# Mutating a minibinder against RecR

A protein surface that mixes nonpolar side chains with charged ones poses a chemical problem: a binder must cover the greasy parts without stranding polar groups away from water. The site considered here, on the recombination protein RecR from Tropheryma whipplei, was of this kind, with leucine, valine and methionine lying among arginines and aspartates in helices and loops.

Target sequence: MYVRIVQDLIRELGKLPGIGPKSAQRIAFFILQNPSFDIDRLSETLQSVRKQVQFCKVCGNFSEEDECVICSDPRRDRGVICVVEEPKDVVAIEKTREFSGLYHVLGGAISPIDGVGPDDLNIRQLLQRLADGTITEVVLATDPNMEGEATASYIARVISAMRIRVSKLASGLPVGSDLEYADEITLGRALEGRQYIN

Starting minibinder, 94 residues: GTEEFYEKVLELLDAESEDEFYKKARKLVKDGFTKEEVNEAYERLKKEKGLDSEKAKKNIEKFNKVDENSPEAIHYFLKFLLEAWEFFQKLKNQ

The predicted pose of the binder on its target:
Amino acid sequence: MYVRIVQDLIRELGKLPGIGPKSAQRIAFFILQNPSFDIDRLSETLQSVRKQVQFCKVCGNFSEEDECVICSDPRRDRGVICVVEEPKDVVAIEKTREFSGLYHVLGGAISPIDGVGPDDLNIRQLLQRLADGTITEVVLATDPNMEGEATASYIARVISAMRIRVSKLASGLPVGSDLEYADEITLGRALEGRQYIN
Amino acid sequence: GTEEFYEKVLELLDAESEDEFYKKARKLVKDGFTKEEVNEAYERLKKEKGLDSEKAKKNIEKFNKVDENSPEAIHYFLKFLLEAWEFFQKLKNQ
């Protein structure tokens, strides 16, 4: 490495998940070699995110307030909850403009390899939300992989005694993919073709 | 405590339709429960109301094997309530 501050930037970038040494170097040189890139805005935004973002106390989505903009929106269909693994999945489904219900964010998926069990996720909180009596449908929108299927199956089993219609996204999504990488048309069709599992 | 919980269970068991049953059952879950409350209600239903259901017994046994704060506890509690309600519905239809 040539200059210490450039080496420090590469090191910090390399700490991020999915960023290897070559990618970190490429990003650092892009920043240095492209004067039109607004580094000041990036720096200010990075610092602000931790100060302004919290998790919605109702659904676990990203929020600037105690309740997120979706949970607070009276135009939403409050009879339907779409269950997702992470806040980024809410964004993906919202981009389809095909879903007008509420969300519940689990905070992950059941993973024996990573030591994540049902009690480590927002599953009990989901059941307590469903006990409110206004929810008539749950859409299980976990990732279409081994962990996501196990999570969906577990949730379907533990809510089966609540007499709530349960569906999951149609199997049109590629195996092993993250929900965020599916295009809007594919996700919309998956939502349209959802199947009840109770 | 346990007396108030038992009264809510008795009101639920008097439900005249599945819709009324599920509405009251969900309310019991929302209000919360403890193993002490559930087990006392089960014993009182057997002693005072003649509950005699193998399926209800099995669900109480499963309920007692899990953490009362787990999702499984809610699941087995609801199944117990449903089995108890169905038992008393059969008695009403005799």

All structures and binding effects described here came from computation, with no experimental measurement. Each mutant was compared with the parent sequence, meaning the best design up to that point. Mutations were always in the binder, and target residues are marked as belonging to RecR.

Mutant 1. Pro71Ala replaced a proline in helix 5 of the binder. The starting design had no reliable placement on RecR, so the proline had no assignable partners. The predicted effect was negative. The mutant could not be placed reliably either, which left no contacts to explain the difference.

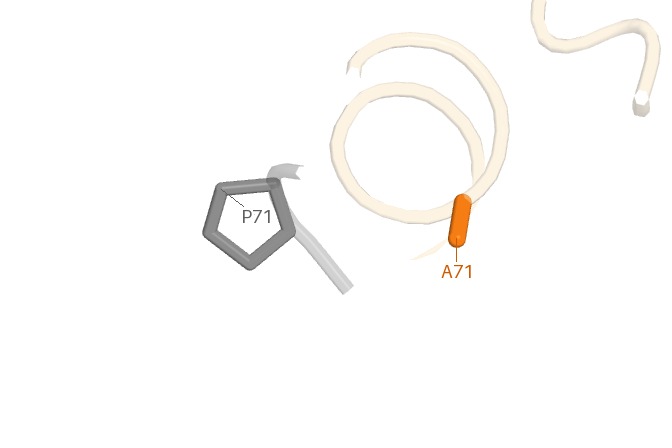
Pro71Ala, with the old side chain gray and the new one orange; RecR residues, blue in the close-ups, were too distant to be drawn here. Only one of the repeated predictions is pictured each time, with dashes for its possible hydrogen bonds; the text follows the consensus of the predictions, so the two can differ.

Mutant 2. Arg26Tyr exchanged a flexible, positively charged side chain in helix 2, also without defined partners, for an aromatic one. The mutant underperformed in silico. Its position on RecR remained uncertain, so no interface chemistry could be inferred.

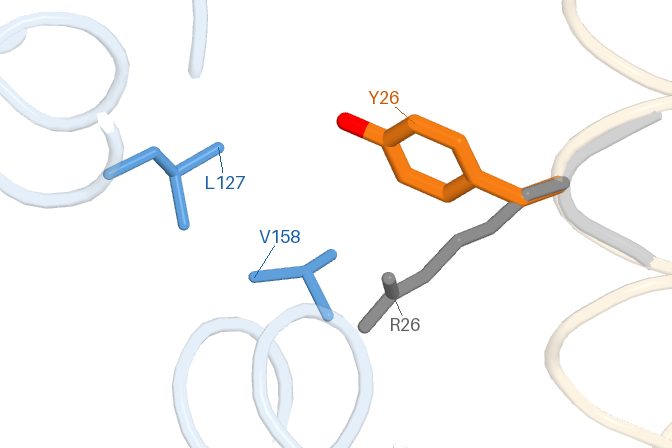
Arg26Tyr, shown with RecR Leu127 and Val158.

Mutant 3. Arg26Trp put a larger ring system in place of the same arginine. Predicted binding was reduced. Again no dependable arrangement emerged, and the starting design remained the parent sequence.

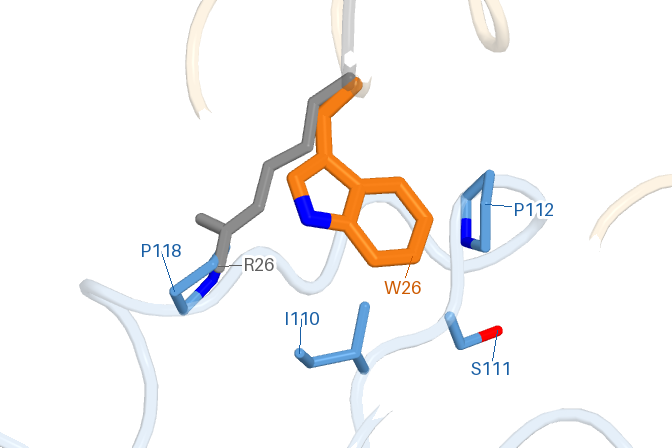
Arg26Trp, shown with RecR Ile110, Ser111, Pro112 and Pro118.

Mutant 4. Val29Ile added one carbon to a branched side chain in helix 2 that had no assignable contacts. The result was a predicted gain, and Ile29 was carried forward. The binder now took up a defined position, with Ile29 resting against RecR Ala131. Alanine offers only a methyl group, so the longer reach of isoleucine may have helped the nonpolar surfaces meet.

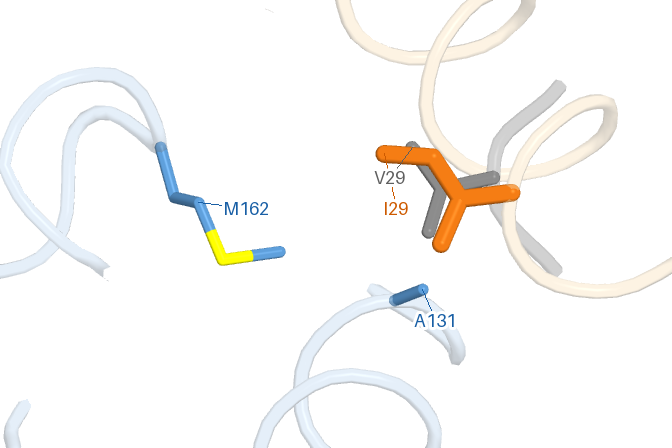
Val29Ile, shown with RecR Ala131 and Met162.

Mutant 5. His75Lys changed a helix 5 histidine that hydrogen-bonded to the backbone of RecR Arg157 and Val158 and lay against that valine. A large predicted loss followed, and the complex no longer had a reliable geometry. Histidine holds its polar nitrogens in a compact, rigid ring, an arrangement that a flexible lysine probably could not reproduce.

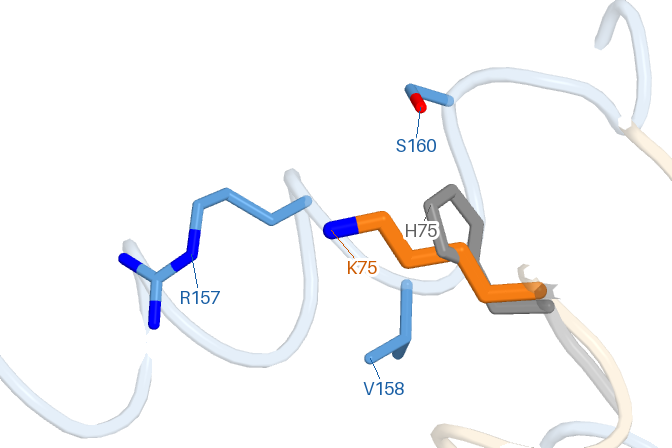
His75Lys, shown with RecR Arg157, Val158 and Ser160.

Mutant 6. Arg26Tyr was tried in the parent sequence containing Ile29, where the arginine touched RecR Ala131 and Gly133 and hydrogen-bonded to the backbone of RecR Met162. The mutation was predicted to destabilize the complex severely. With the binder's placement now uncertain, there were no tyrosine contacts to show why it fared poorly in this sequence.

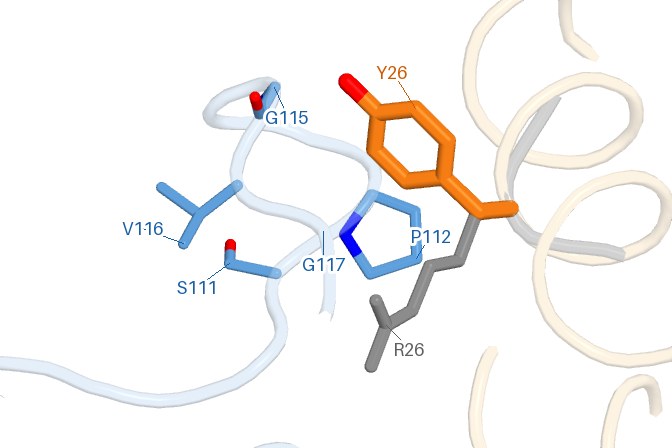
Arg26Tyr, shown with RecR Ser111, Pro112, Gly115, Val116 and Gly117.

Mutant 7. His75Tyr kept a ring at the position where histidine met the backbone of RecR Arg157 and Val158. The mutant underperformed in silico and lacked a well-defined binding mode. Aromatic character alone was apparently insufficient, perhaps because tyrosine carries its polar group much farther from the helix.

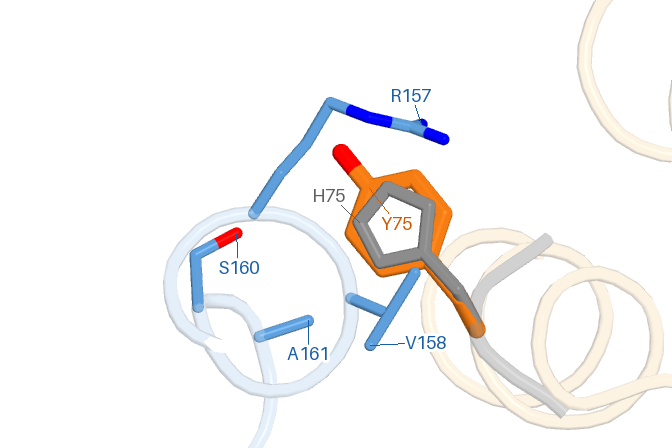
His75Tyr, shown with RecR Arg157, Val158, Ser160 and Ala161.

Mutant 8. Lys79Leu substituted a nonpolar residue for a helix 5 lysine that only grazed RecR Ala161. Predicted binding was essentially unchanged, and the lysine was retained. Leucine did settle against that alanine, but the fuller contact seemed either to add little or to be offset by removing the lysine.

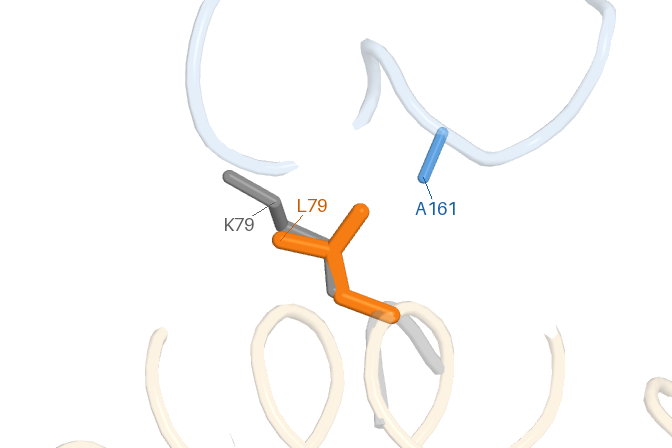
Lys79Leu, shown with RecR Ala161.

Mutant 9. Phe87Tyr added a hydroxyl to a helix 5 ring that had no consistent contact with RecR. The predicted effect was positive, so Tyr87 joined Ile29 in the parent sequence. The tyrosine made no lasting contact with the target either. An effect within the binder was possible, but the interface did not explain the result.

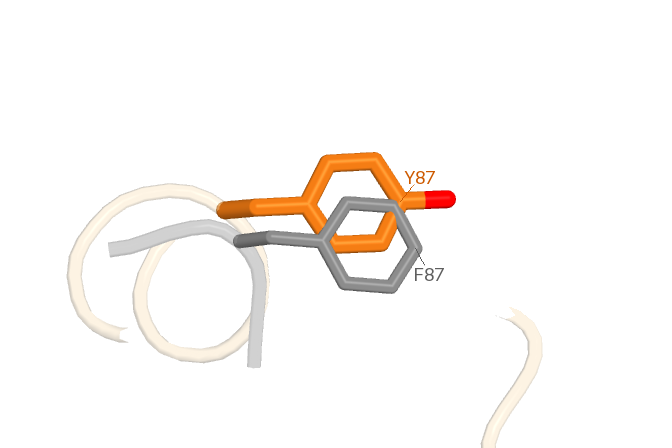
Phe87Tyr, with no RecR residue near enough to be drawn.

Mutant 10. Leu78Ile moved the branch point of a helix 5 side chain that sat against RecR Ala161 and Met162. Predicted binding was reduced. Isoleucine kept the same partners, and binder Pro71 gained contact with RecR Val158. However, binder Tyr22 lost its hydrogen bond to the backbone of RecR Ala161, and binder Arg26 lost contact with RecR Gly133. A change of shape in one helix may thus have shifted how another met the target.

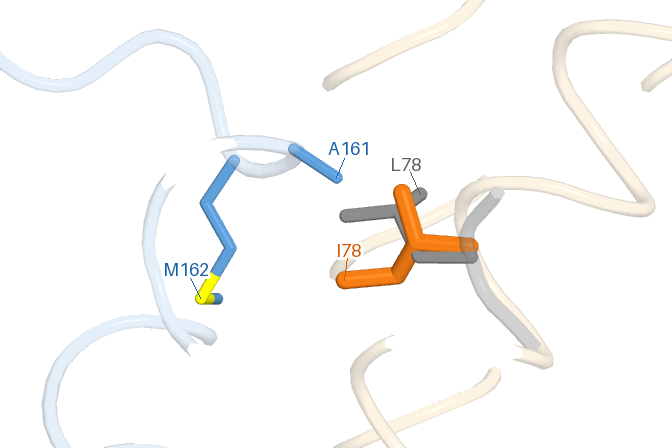
Leu78Ile, shown with RecR Ala161 and Met162.

Mutant 11. Tyr76Asp placed a short, acidic side chain where a helix 5 tyrosine had brushed RecR Arg157. The predicted effect was strongly negative. No trustworthy placement remained, despite the apparent opportunity to pair opposite charges. So faint an original contact could hardly explain this; losing the ring, or introducing a poor helix former, may have disturbed the binder itself.

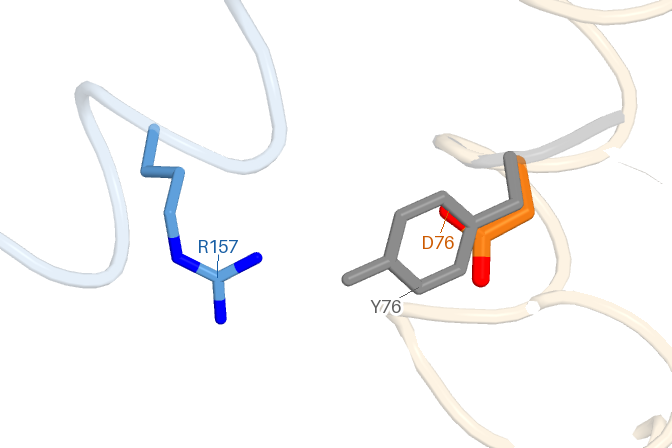
Tyr76Asp, shown with RecR Arg157.

Mutant 12. Tyr22Gln altered a helix 2 residue that hydrogen-bonded to the backbone of RecR Ala161 and lay along RecR Met162 and Arg163. The mutant underperformed by a wide margin in silico, and its orientation became uncertain. Glutamine can also form hydrogen bonds, but it probably lacked the reach and broad, flat face that let tyrosine bond and pack at once.

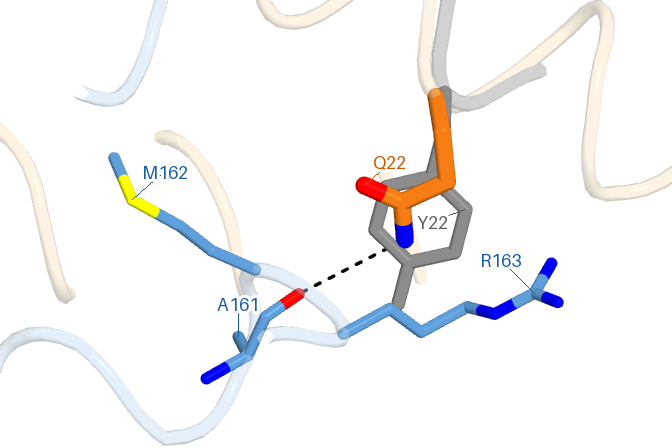
Tyr22Gln, shown with RecR Ala161, Met162 and Arg163.

Mutant 13. Glu72Val replaced a helix 5 glutamate that both leaned on RecR Tyr154 and hydrogen-bonded to it. The predicted loss was large, leaving no dependable model of the complex. Valine is shorter and its side chain cannot accept a hydrogen bond, so it was probably a poor partner for that tyrosine.

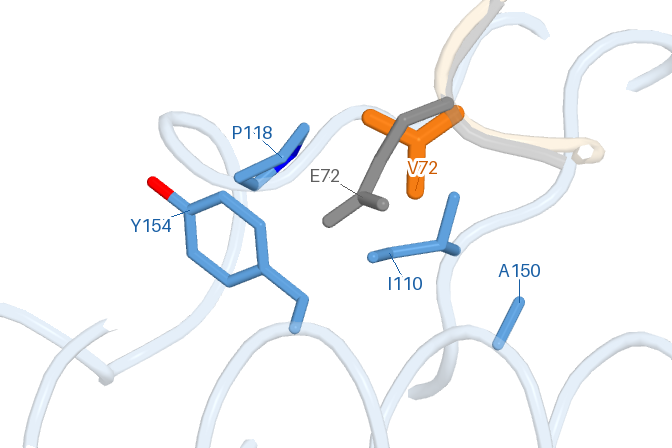
Glu72Val, shown with RecR Ile110, Pro118, Ala150 and Tyr154.

Mutant 14. Lys79Glu reversed the charge of the lysine that lightly touched RecR Ala161. Predicted binding was sharply reduced, and the binder lost its defined position. Since leucine had been tolerated here, the likelier cause was the arrival of a negative charge and not the removal of a positive one. The contacts did not reveal what the glutamate conflicted with.

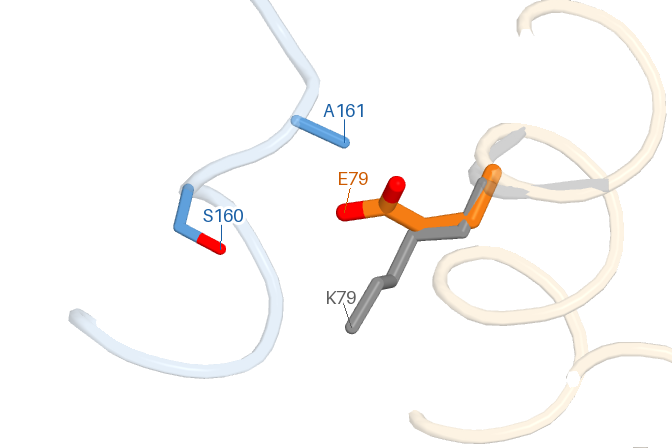
Lys79Glu, shown with RecR Ser160 and Ala161.

Mutant 15. Arg26Tyr was made in the parent sequence containing both Ile29 and Tyr87. The arginine contacted RecR Ala131 and Gly133, hydrogen-bonded to the backbone of RecR Met162, and lay near the like charge of RecR Arg163. The mutant outperformed the parent sequence in silico, and Tyr26 was kept. The ring fitted against RecR Ala131, Gly133 and Met162, and the tyrosine hydrogen-bonded to the backbone of RecR Arg163; binder Lys30 also gained contact with RecR Ala131. Fuller packing and relief of charge repulsion may have helped, but only in this background. The same mutation had brought predicted losses in mutants 2 and 6, and the latter differed from this one only at position 87, a dependence the contacts did not explain.

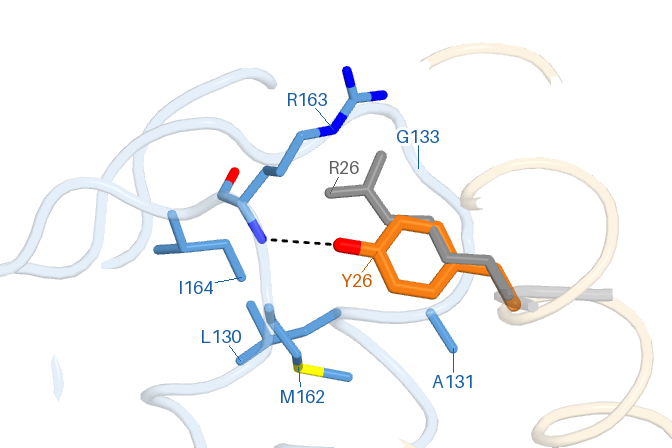
Arg26Tyr, shown with RecR Leu130, Ala131, Gly133, Met162, Arg163 and Ile164.

Mutant 16. His75Lys was repeated with Tyr26 and Tyr87 present, the histidine still bonding to the backbone of RecR Arg157 and Val158. It was predicted to destabilize the complex greatly. The binder stayed in place, with Lys75 against RecR Val158 and Lys79 against RecR Ala161, but the histidine's hydrogen bonds were gone. In helix 2, Glu18 lost contact with RecR Arg163, Lys30 lost contact with RecR Ala131, and the Ile29 backbone no longer bonded to RecR Gln128. This suggested that His75 helped align the wider interface.

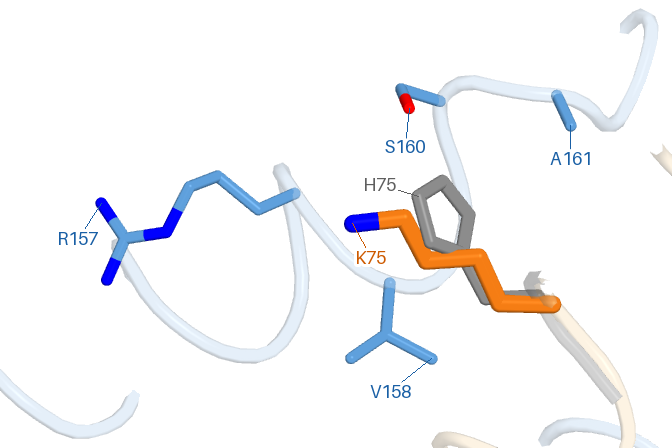
His75Lys, shown with RecR Arg157, Val158, Ser160 and Ala161.

Mutant 17. Pro71Ala was tested where the proline now nestled against RecR Ile123, Arg124 and Tyr154. The outcome was a large predicted loss, with no reliable bound arrangement. Alanine probably filled less of that space. Proline also restricts the backbone at the start of a helix, which might account for its advantage even in the starting design.

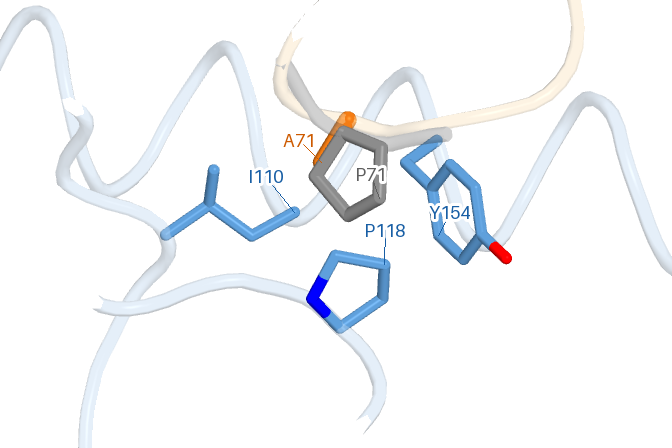
Pro71Ala, shown with RecR Ile110, Pro118 and Tyr154.

Mutant 18. His75Tyr was made in the current parent sequence, replacing the ring that touched RecR Val158 and bonded to the backbone there and at RecR Arg157. Predicted binding was greatly reduced, and the binder could not be positioned with confidence. Together with the lysine results, this pointed to a need for histidine's particular size and hydrogen-bonding geometry.

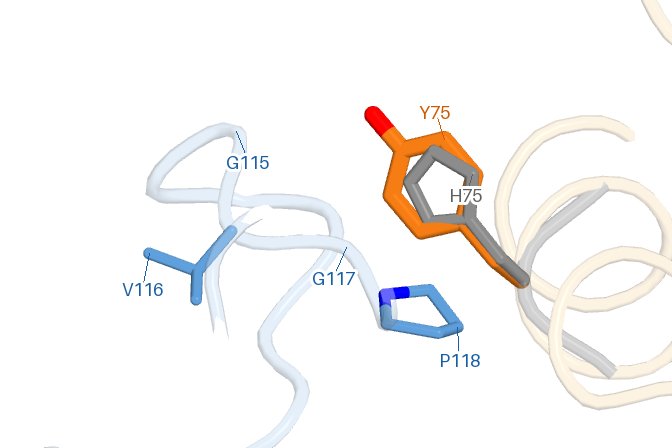
His75Tyr, shown with RecR Gly115, Val116, Gly117 and Pro118.

The best design overall was mutant 15, which carried Val29Ile, Phe87Tyr and Arg26Tyr. It far outperformed the starting design in silico, although its interface was predicted with only moderate confidence.

Final sequence: GTEEFYEKVLELLDAESEDEFYKKAYKLIKDGFTKEEVNEAYERLKKEKGLDSEKAKKNIEKFNKVDENSPEAIHYFLKFLLEAWEYFQKLKNQ

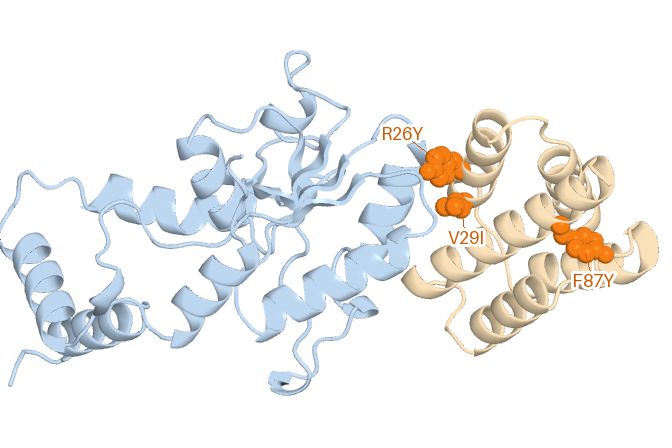
The whole final complex, with RecR pale blue, the binder pale orange and the side chains that differ from the start as orange spheres.

The predictions favored a binder that combined close packing with hydrogen bonds to the RecR backbone. In helix 2, this meant tyrosine at position 22 against the RecR loop from Ala161 to Arg163, and isoleucine at position 29 against RecR Ala131. Tyrosine at position 26 was preferred only once Ile29 and the noncontacting Tyr87 were both present. Binder Asp19 and Lys30 formed modelled salt bridges with RecR Arg163 and Asp132, respectively, although neither was tested by mutation.

In helix 5, the predictions favored a rigid proline at position 71, a hydrogen-bonding glutamate at 72, a compact histidine at 75 and leucine over its isomer at 78. Binder Ile74 lay against RecR Arg124 and Leu127, and the backbone of binder residues 68 to 70 bonded to the same arginine, but these positions also went untested. The changes to avoid were lysine or tyrosine at 75, shorter side chains at 22, 71 and 72, and acidic residues at 76 or 79, even though the original residues at those last positions scarcely reached RecR.